Fitting a nanobody to a DUF3237 domain-containing protein

The surface this nanobody covers on its target, a DUF3237 domain-containing protein from Eubacteriales, is made of strands bearing both hydrophobic and polar side chains, bordered by loops with several charged residues. All structures and outcomes here are computed predictions, and real binding could differ.

Target sequence: MNFEELFTLHIEINEQTLLENLHGDSVVMISFTGTATGKYFTGKVLPGGVDTQIIGKDKERHTLSARYILEGKDFNGDDCKIYIENNGYAVKNPNNVLFRTYPKIITNSKALSFLNHELLTGEVISTDKGIYIKFYRAV

Starting nanobody: QVQLVESGGGLVQAGGSLRLSCAASGFIFGKVLQAWYRQAPGKEREWVAAINVKDGTIKYADSVKGRFTISRDNAKNTVYLQMNSLKPEDTAVYYCYVLGFGDYWGQGTQVTVSA

Backbone model:
């Protein structure tokens, strides 16, 4: 199975709120902004998106669940929005990949509507220039 | 790839002191918690001390309160654990932990406290 990259988000963290729990799961809620670039979509993250991460007491289990809306242009140059619900798990001992994810999208772009019927995947990557999320489809 | 590197471990007699350091090799985005954990042979890894990066709150496990002190030097991107009045039950591998936009673990440094 091969994967085609759709677009990449460059994330900028705004605020983080920690629920530290020594007796169970801890929670980090993260608000963020960012920009999207790529073959299929270019745009920005609208306000109101949140990434909720849950970290197990033993720190072996670490999940990510983010919900946000992008605004920009599809590959035909038409204005559109994309809702993303991105869920995934932290990679242990990663090279530069922090999370692998399985996103779900909803869009008002006719050109991008085919993505509703695709197997989508994502990678959250840490680099010296910041946090990036790459989105792919199976082909 | 950001790596956490611990140093300062070793062999010490009971009642002695050691200072552990943890330096990050690069920038960790979105830090919210910096902590020390330890794991003794045959036991589960346990939390020792933590700093909440956002509000500066410091917490310690009951077994180390009054003996250990966690601190940080943001200019050096380094976290410390000052361990005083060491006991044989403090013998463990000590791990540095940072929670950011993901989590990071050091490789660990051995602390051995002899009677």

Residues are numbered sequentially along each chain, not by an antibody scheme. Every mutation is in the binder, and each mutant is built on and compared with the template, the best design so far.

1. Binder Phe29 lies against target Gly130 and Ile131, Tyr97 against target Lys59, and Asp103 against target His62. Is F29L/Y97G/D103L tolerated without loss of affinity? No, predicted affinity falls sharply, and the starting design remains the template. No reliable binding arrangement emerges. Removing the ring beside target Lys59 may be costly, but the mutations cannot be judged separately.

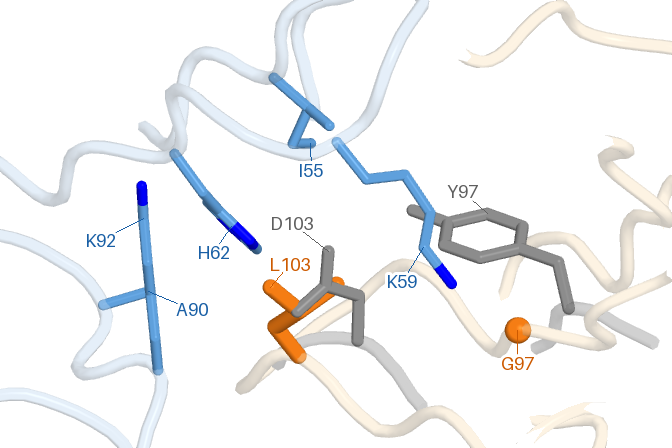
D103L and Y97G near target Ile55, Lys59 and His62, with old side chains gray, new ones orange and target residues blue. The close-ups each come from a single predicted structure, whose polar contacts are dashed; some don't hold up in repeat predictions, and the text doesn't count them.

2. In CDR3, binder Phe101 sits among target Ile13, Ile30, Leu98, Phe99, Val124 and Ile131, while Asp103 meets target His62. Is F101Y/D103G a help, a hindrance or neither? A help to predicted binding, and this mutant becomes the template. Tyr101 keeps most of that hydrophobic pocket, reaches target Leu64 and hydrogen-bonds to target Asp51, while Gly103 only grazes His62. Binder Arg45 gains a salt bridge to target Glu60 and binder Tyr104 meets target Leu98, though binder Gln1 leaves target Asn95. The new hydroxyl, the room freed at 103, or both may be responsible.

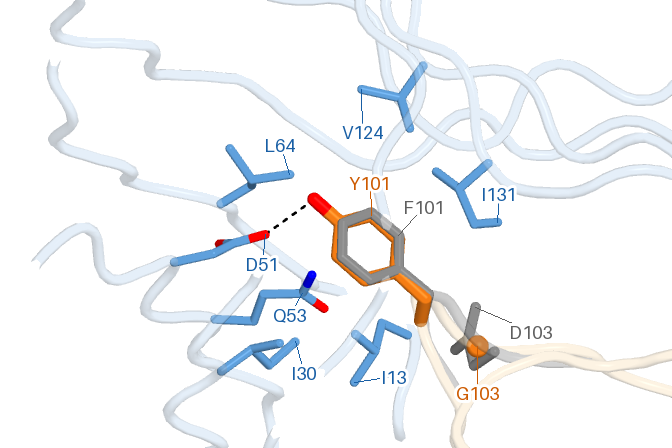
F101Y and D103G with target Ile13, Ile30, Asp51, Leu64 and Ile131.

3. The backbone of binder Gly30 hydrogen-bonds to target Gln16, which binder Gly100 just brushes. Would G30A/G100L help or hurt the interaction? It is predicted to hurt badly. The binder cannot be placed with confidence, perhaps because one or both sites need glycine's small size or backbone freedom.

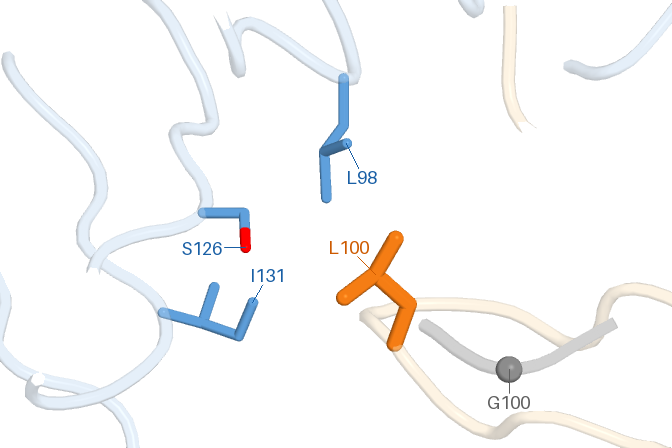
G100L with target Leu98, Ser126 and Ile131.

4. Binder Phe27 skims target Ser126, and Gly102 lightly touches target Gln53, His62 and Phe99. Is F27M/G102L tolerated without loss of affinity? No, modelled affinity drops. Met27 has no lasting contact, while Leu102 reaches target Pro94, Leu98 and Phe99, and binder Gln1 regains target Asn95. However, binder Tyr37 leaves target Lys59, the Arg45 salt bridge breaks, and Tyr101 no longer presses against target Asp51. The leucine may gain its contacts by displacing the rest of the binder.

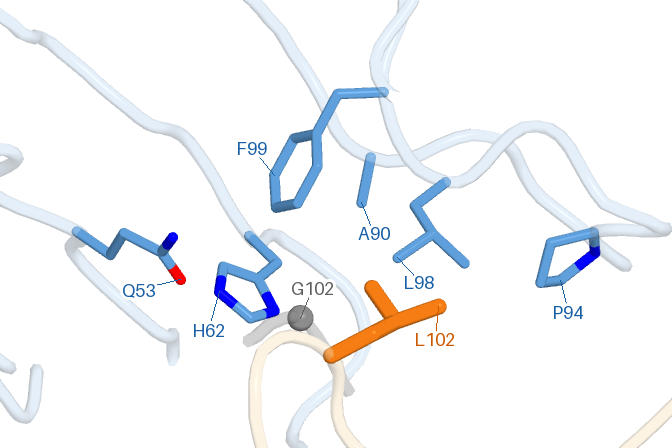
G102L with target Pro94, Leu98 and Phe99.

5. Binder Leu33 rests on target Leu18 and Glu20, Lys54 hydrogen-bonds to the backbone of target Gln16, and Tyr97 lies along target Lys59. What is the verdict on L33S/K54T/Y97L? A major hindrance to predicted binding. No dependable complex results. All three side chains shrink, which could remove support at separate parts of the interface at once.

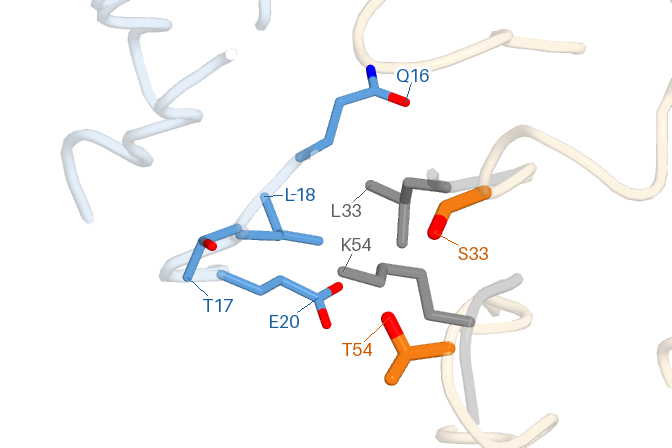
K54T and L33S laid onto the template's pose, with target Gln16, Leu18 and Glu20.

6. Binder Phe29 contacts target Gly130 and Ile131, while Gly102 only grazes target Gln53, His62 and Phe99. Would F29I/G102A help or hurt? It is expected to hurt greatly. The binder's position becomes uncertain, so contacts cannot explain the loss. Isoleucine branches close to the backbone and may suit CDR1 poorly, but the pair does not isolate it.

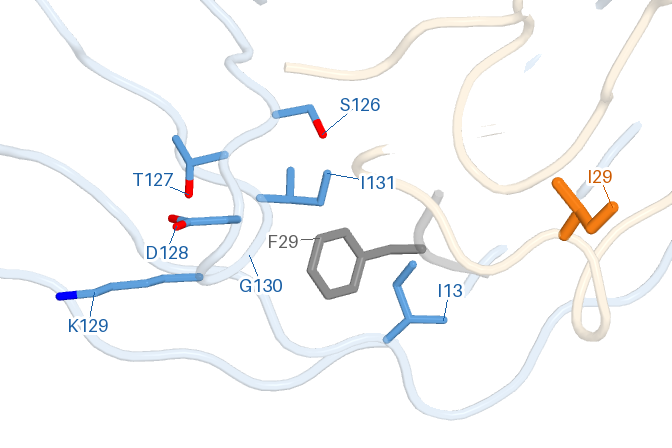
F29I laid onto the template's pose, with target Ile13, Gly130 and Ile131.

7. Binder Lys54 hydrogen-bonds to the backbone of target Gln16, and Gly103 sits at the edge of target His62. Is K54R/G103N tolerated without loss of affinity? No, computed affinity declines. Arg54 touches Gln16 without that bond. Asn103 hydrogen-bonds to target His62 and the Lys59 backbone, but the binder loses its Arg45 salt bridge and the packing of Tyr101 and Tyr104 against target Asp51 and Leu98, respectively. The new bonds apparently do not repay those losses.

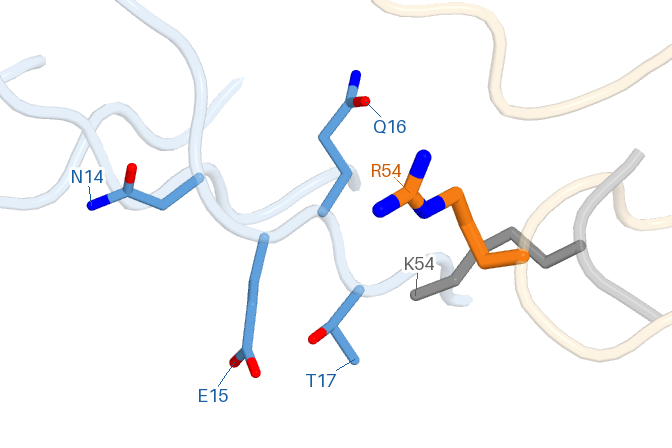
K54R with target Asn14, Glu15, Gln16 and Thr17.

8. Binder Asn52, in CDR2, scarcely reaches target Leu18, and Gly102 skims target Gln53, His62 and Phe99. Is N52L/G102A a help, a hindrance or neither? A predicted help, and both mutations enter the template. Leu52 leans on target Glu20, Ala102 fits against target Leu98 and Phe99, and the binder's Tyr101 backbone hydrogen-bonds to target Gln53. Packing is lost between binder Leu99 and target Ile55, and between Tyr101 and target Asp51. A methyl group plausibly reaches the hydrophobic patch without crowding it, though Leu52 may also contribute.

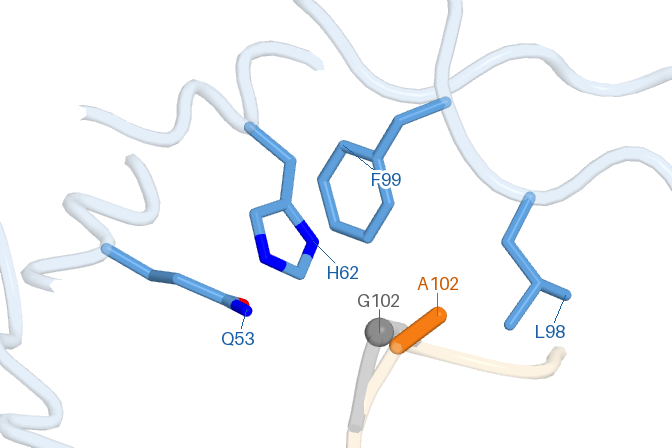
G102A with target Gln53, His62, Leu98 and Phe99.

9. Binder Tyr97 lies along target Lys59, and Ala102 touches target Leu98 and Phe99. Does affinity survive Y97F/A102L? No, the predicted loss is large, and no trustworthy arrangement is found. Leucine at 102 again accompanies a setback, which suggests crowding, although the missing hydroxyl at 97 could matter too.

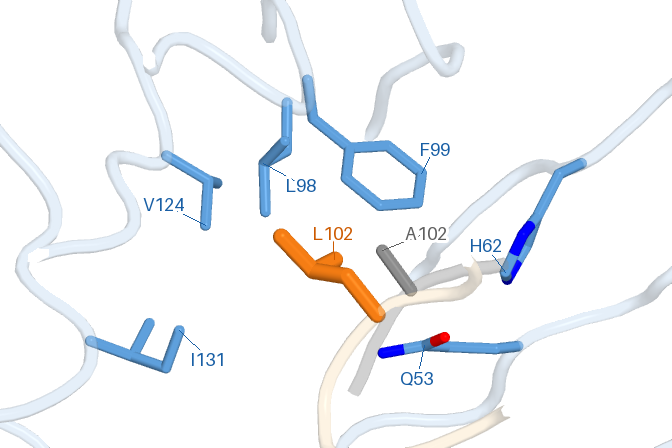
A102L with target His62, Leu98, Phe99 and Val124.

10. Binder Gly30 makes a backbone hydrogen bond to target Gln16, and Leu33 now only brushes target Leu18. How would you judge G30Q/L33K for binding? It is a severe hindrance in the prediction, with no settled placement on the target. Both replacements of Gly30 so far have fared badly, hinting that CDR1 needs glycine there, but the added charge at 33 is another candidate.

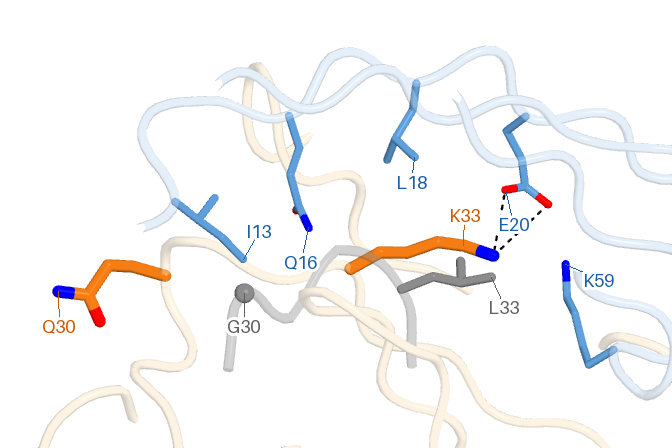
L33K and G30Q with target Ile13, Gln16, Leu18 and Glu20.

11. Binder Val32 rests against target Gln16 and Leu18, and Tyr97 against target Lys59. Would V32Y/Y97T help or hurt? It is predicted to hurt a great deal, leaving the complex too uncertain to read. Tyrosine may be too bulky at 32, or threonine too short to cover the lysine's hydrocarbon stem.

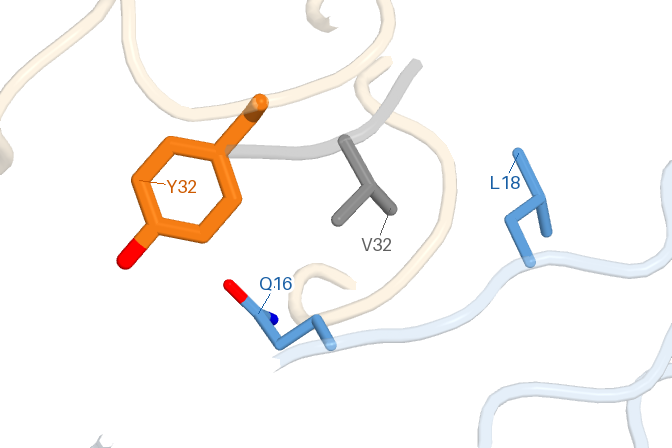
V32Y laid onto the template's pose, with target Gln16 and Leu18.

12. Binder Phe29 touches target Gly130 and Ile131, Val32 touches target Gln16 and Leu18, and Tyr101 fills the pocket while bonding to target Asp51. Is F29L/V32L/Y101F tolerated without loss of affinity? Yes, predicted affinity even improves, making this the template. Leu29 contacts target Ile13 and Ile131, and Leu32 target Gln16 and Val28. Phe101 gives up the Asp51 bond but keeps the pocket and its backbone bond to target Gln53. Binder Tyr37 gains a hydrogen bond to target Lys59, and Leu99 regains target Ile55. The hydroxyl is dispensable here, possibly because the leucines improve the hydrophobic fit.

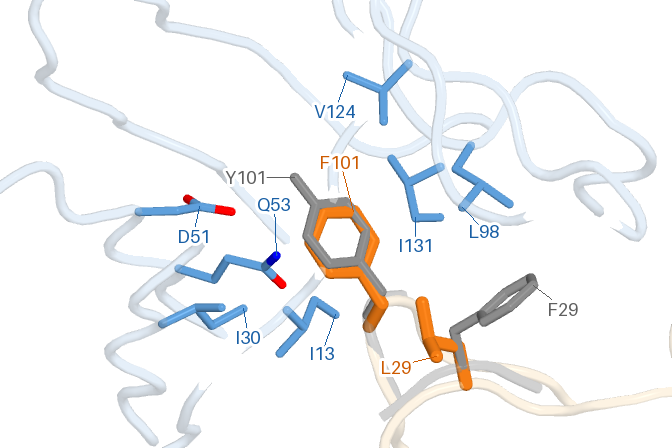
Y101F and F29L with target Ile13, Ile30, Asp51, Gln53 and Ile131.

13. Binder Leu99 sits on target Ile55, and Gly103 lightly touches target His62 and Pro94. Is L99Y/G103N a help, a hindrance or neither? A large hindrance to modelled binding. Tyr99 contacts target Val28 and Ile55 and hydrogen-bonds to Gln53, while Asn103 bonds to target His62 and the Lys59 backbone. Yet binder Tyr37 and Arg45 lose their hold on target Lys59 and Glu60. Both Asn103 mutants break that salt bridge, suggesting that this side chain keeps the target loop away from the framework.

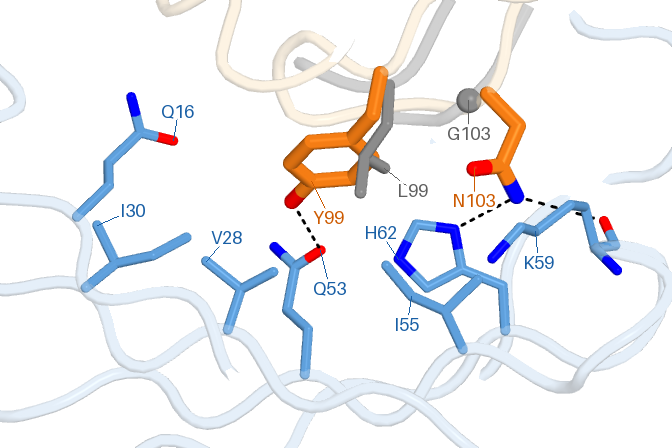
L99Y and G103N with target Val28, Gln53, Ile55, Lys59 and His62.

14. Binder Leu29 contacts target Ile13 and Ile131, Leu99 meets target Ile55, and Gly100 grazes target Gln16. Would L29F/L99Y/G100R help or hurt? It is expected to hurt severely. Neither Phe29 nor Arg100 finds a stable partner, although Tyr99 touches target Val28, Ile55 and His62 and bonds to Gln53. Binder Gly30 and Tyr37 lose their hydrogen bonds, and Leu32 leaves target Val28. The added bulk may push CDR1 out of place.

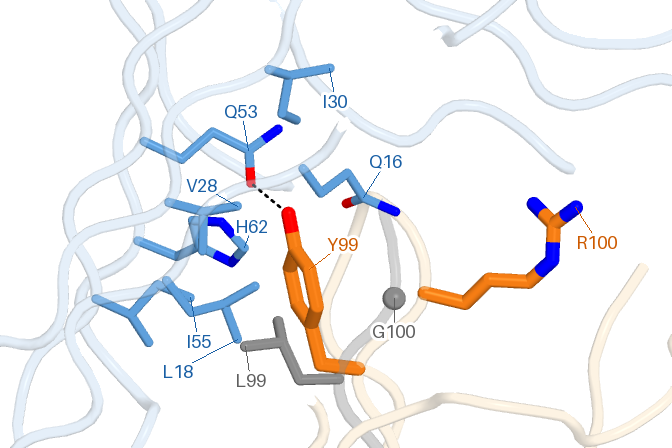
L99Y and G100R with target Gln16, Val28, Gln53, Ile55 and His62.

15. Binder Ile58 has no consistent contact with the target, while Ala102 fits against target Leu98 and Phe99. Is I58K/A102G tolerated without loss of affinity? No, predicted affinity is lower. Lys58 finds no partner either, and Gly102 only skims target Gln53, His62, Leu98 and Phe99. The missing methyl is the likelier cause, though an indirect effect of Lys58 remains possible.

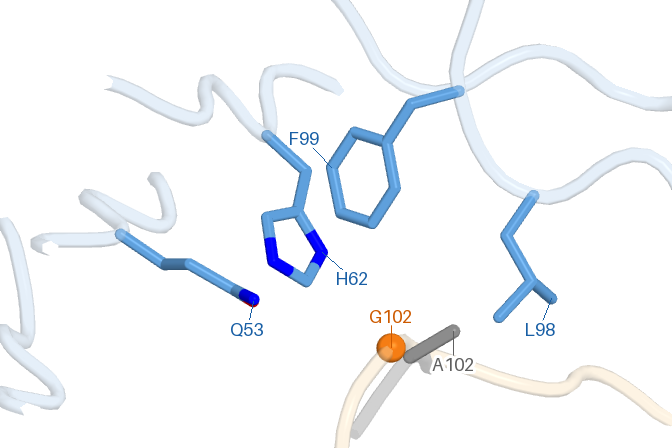
A102G with target Gln53, His62, Leu98 and Phe99.

16. Binder Tyr97 and Leu99 lie against target Lys59 and Ile55, respectively. What is the verdict on Y97W/L99I? A strong hindrance to computed binding, with no credible placement of the binder. One residue stays aromatic and the other aliphatic, so exact shape probably matters in at least one of these sites.

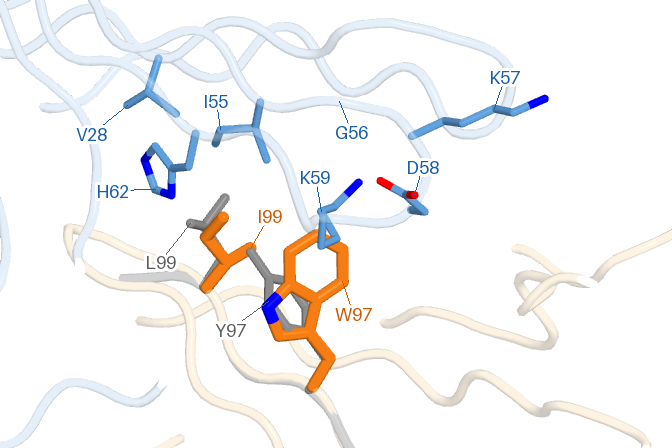
L99I and Y97W laid onto the template's pose, with target Val28, Ile55, Lys59 and His62.

17. Binder Ala102 contacts target Leu98 and Phe99, and Gly103 brushes target His62 and Pro94. Would A102V/G103L help or hurt? It is predicted to hurt heavily. There is no reliable complex to inspect, but the result fits the idea that this stretch of CDR3 has little spare room.

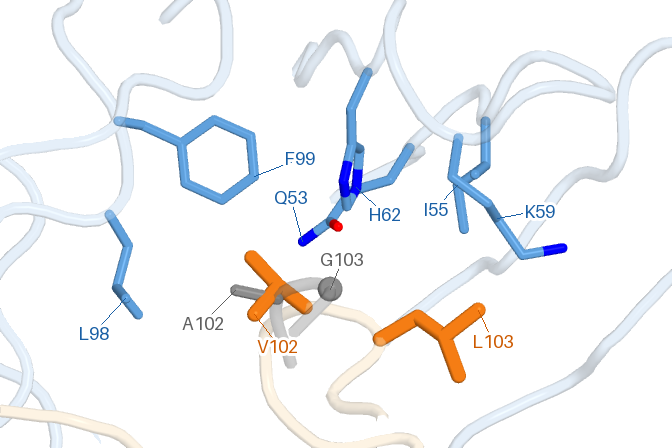
A102V and G103L with target Lys59, His62, Leu98 and Phe99.

The best design is mutant 12, which differs from the start by F29L/V32L/N52L/G102A/D103G. It is predicted to bind far better than the starting nanobody, and its interface is modelled with confidence.

Final sequence: QVQLVESGGGLVQAGGSLRLSCAASGFILGKLLQAWYRQAPGKEREWVAAILVKDGTIKYADSVKGRFTISRDNAKNTVYLQMNSLKPEDTAVYYCYVLGFAGYWGQGTQVTVSA

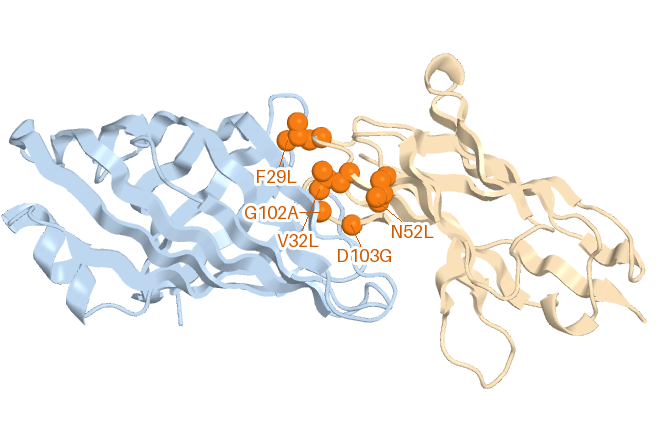
The whole final complex, with the target pale blue, the binder pale orange and side chains that differ from the start as orange spheres.

What does this target want from a binder? The predictions favor an aromatic ring at binder position 101, set among target Ile13, Ile30, Phe99, Val124 and Ile131, with its backbone bonded to target Gln53. Both phenylalanine and tyrosine fit. Around it, they favor leucine at 99 against target Ile55, alanine at 102 against target Leu98 and Phe99, and glycine at 100 and 103. In CDR1, the best design has leucines at 29 and 32 flanking Gly30, whose backbone bonds to target Gln16.

At the target's loops, the predictions favor keeping binder Tyr37, Tyr97 and Trp105 around target Lys59, and binder Arg45 paired with target Glu60. Binder Trp47 and Leu52 cover target Leu22 and Glu20, respectively.

The predictions disfavor replacing binder Tyr97, Leu99, Gly30 or Gly100, going larger than alanine at 102, and adding hydrogen bonds at the expense of the framework's contacts. Since every mutant carries more than one mutation, these preferences are inferred from combinations rather than established position by position.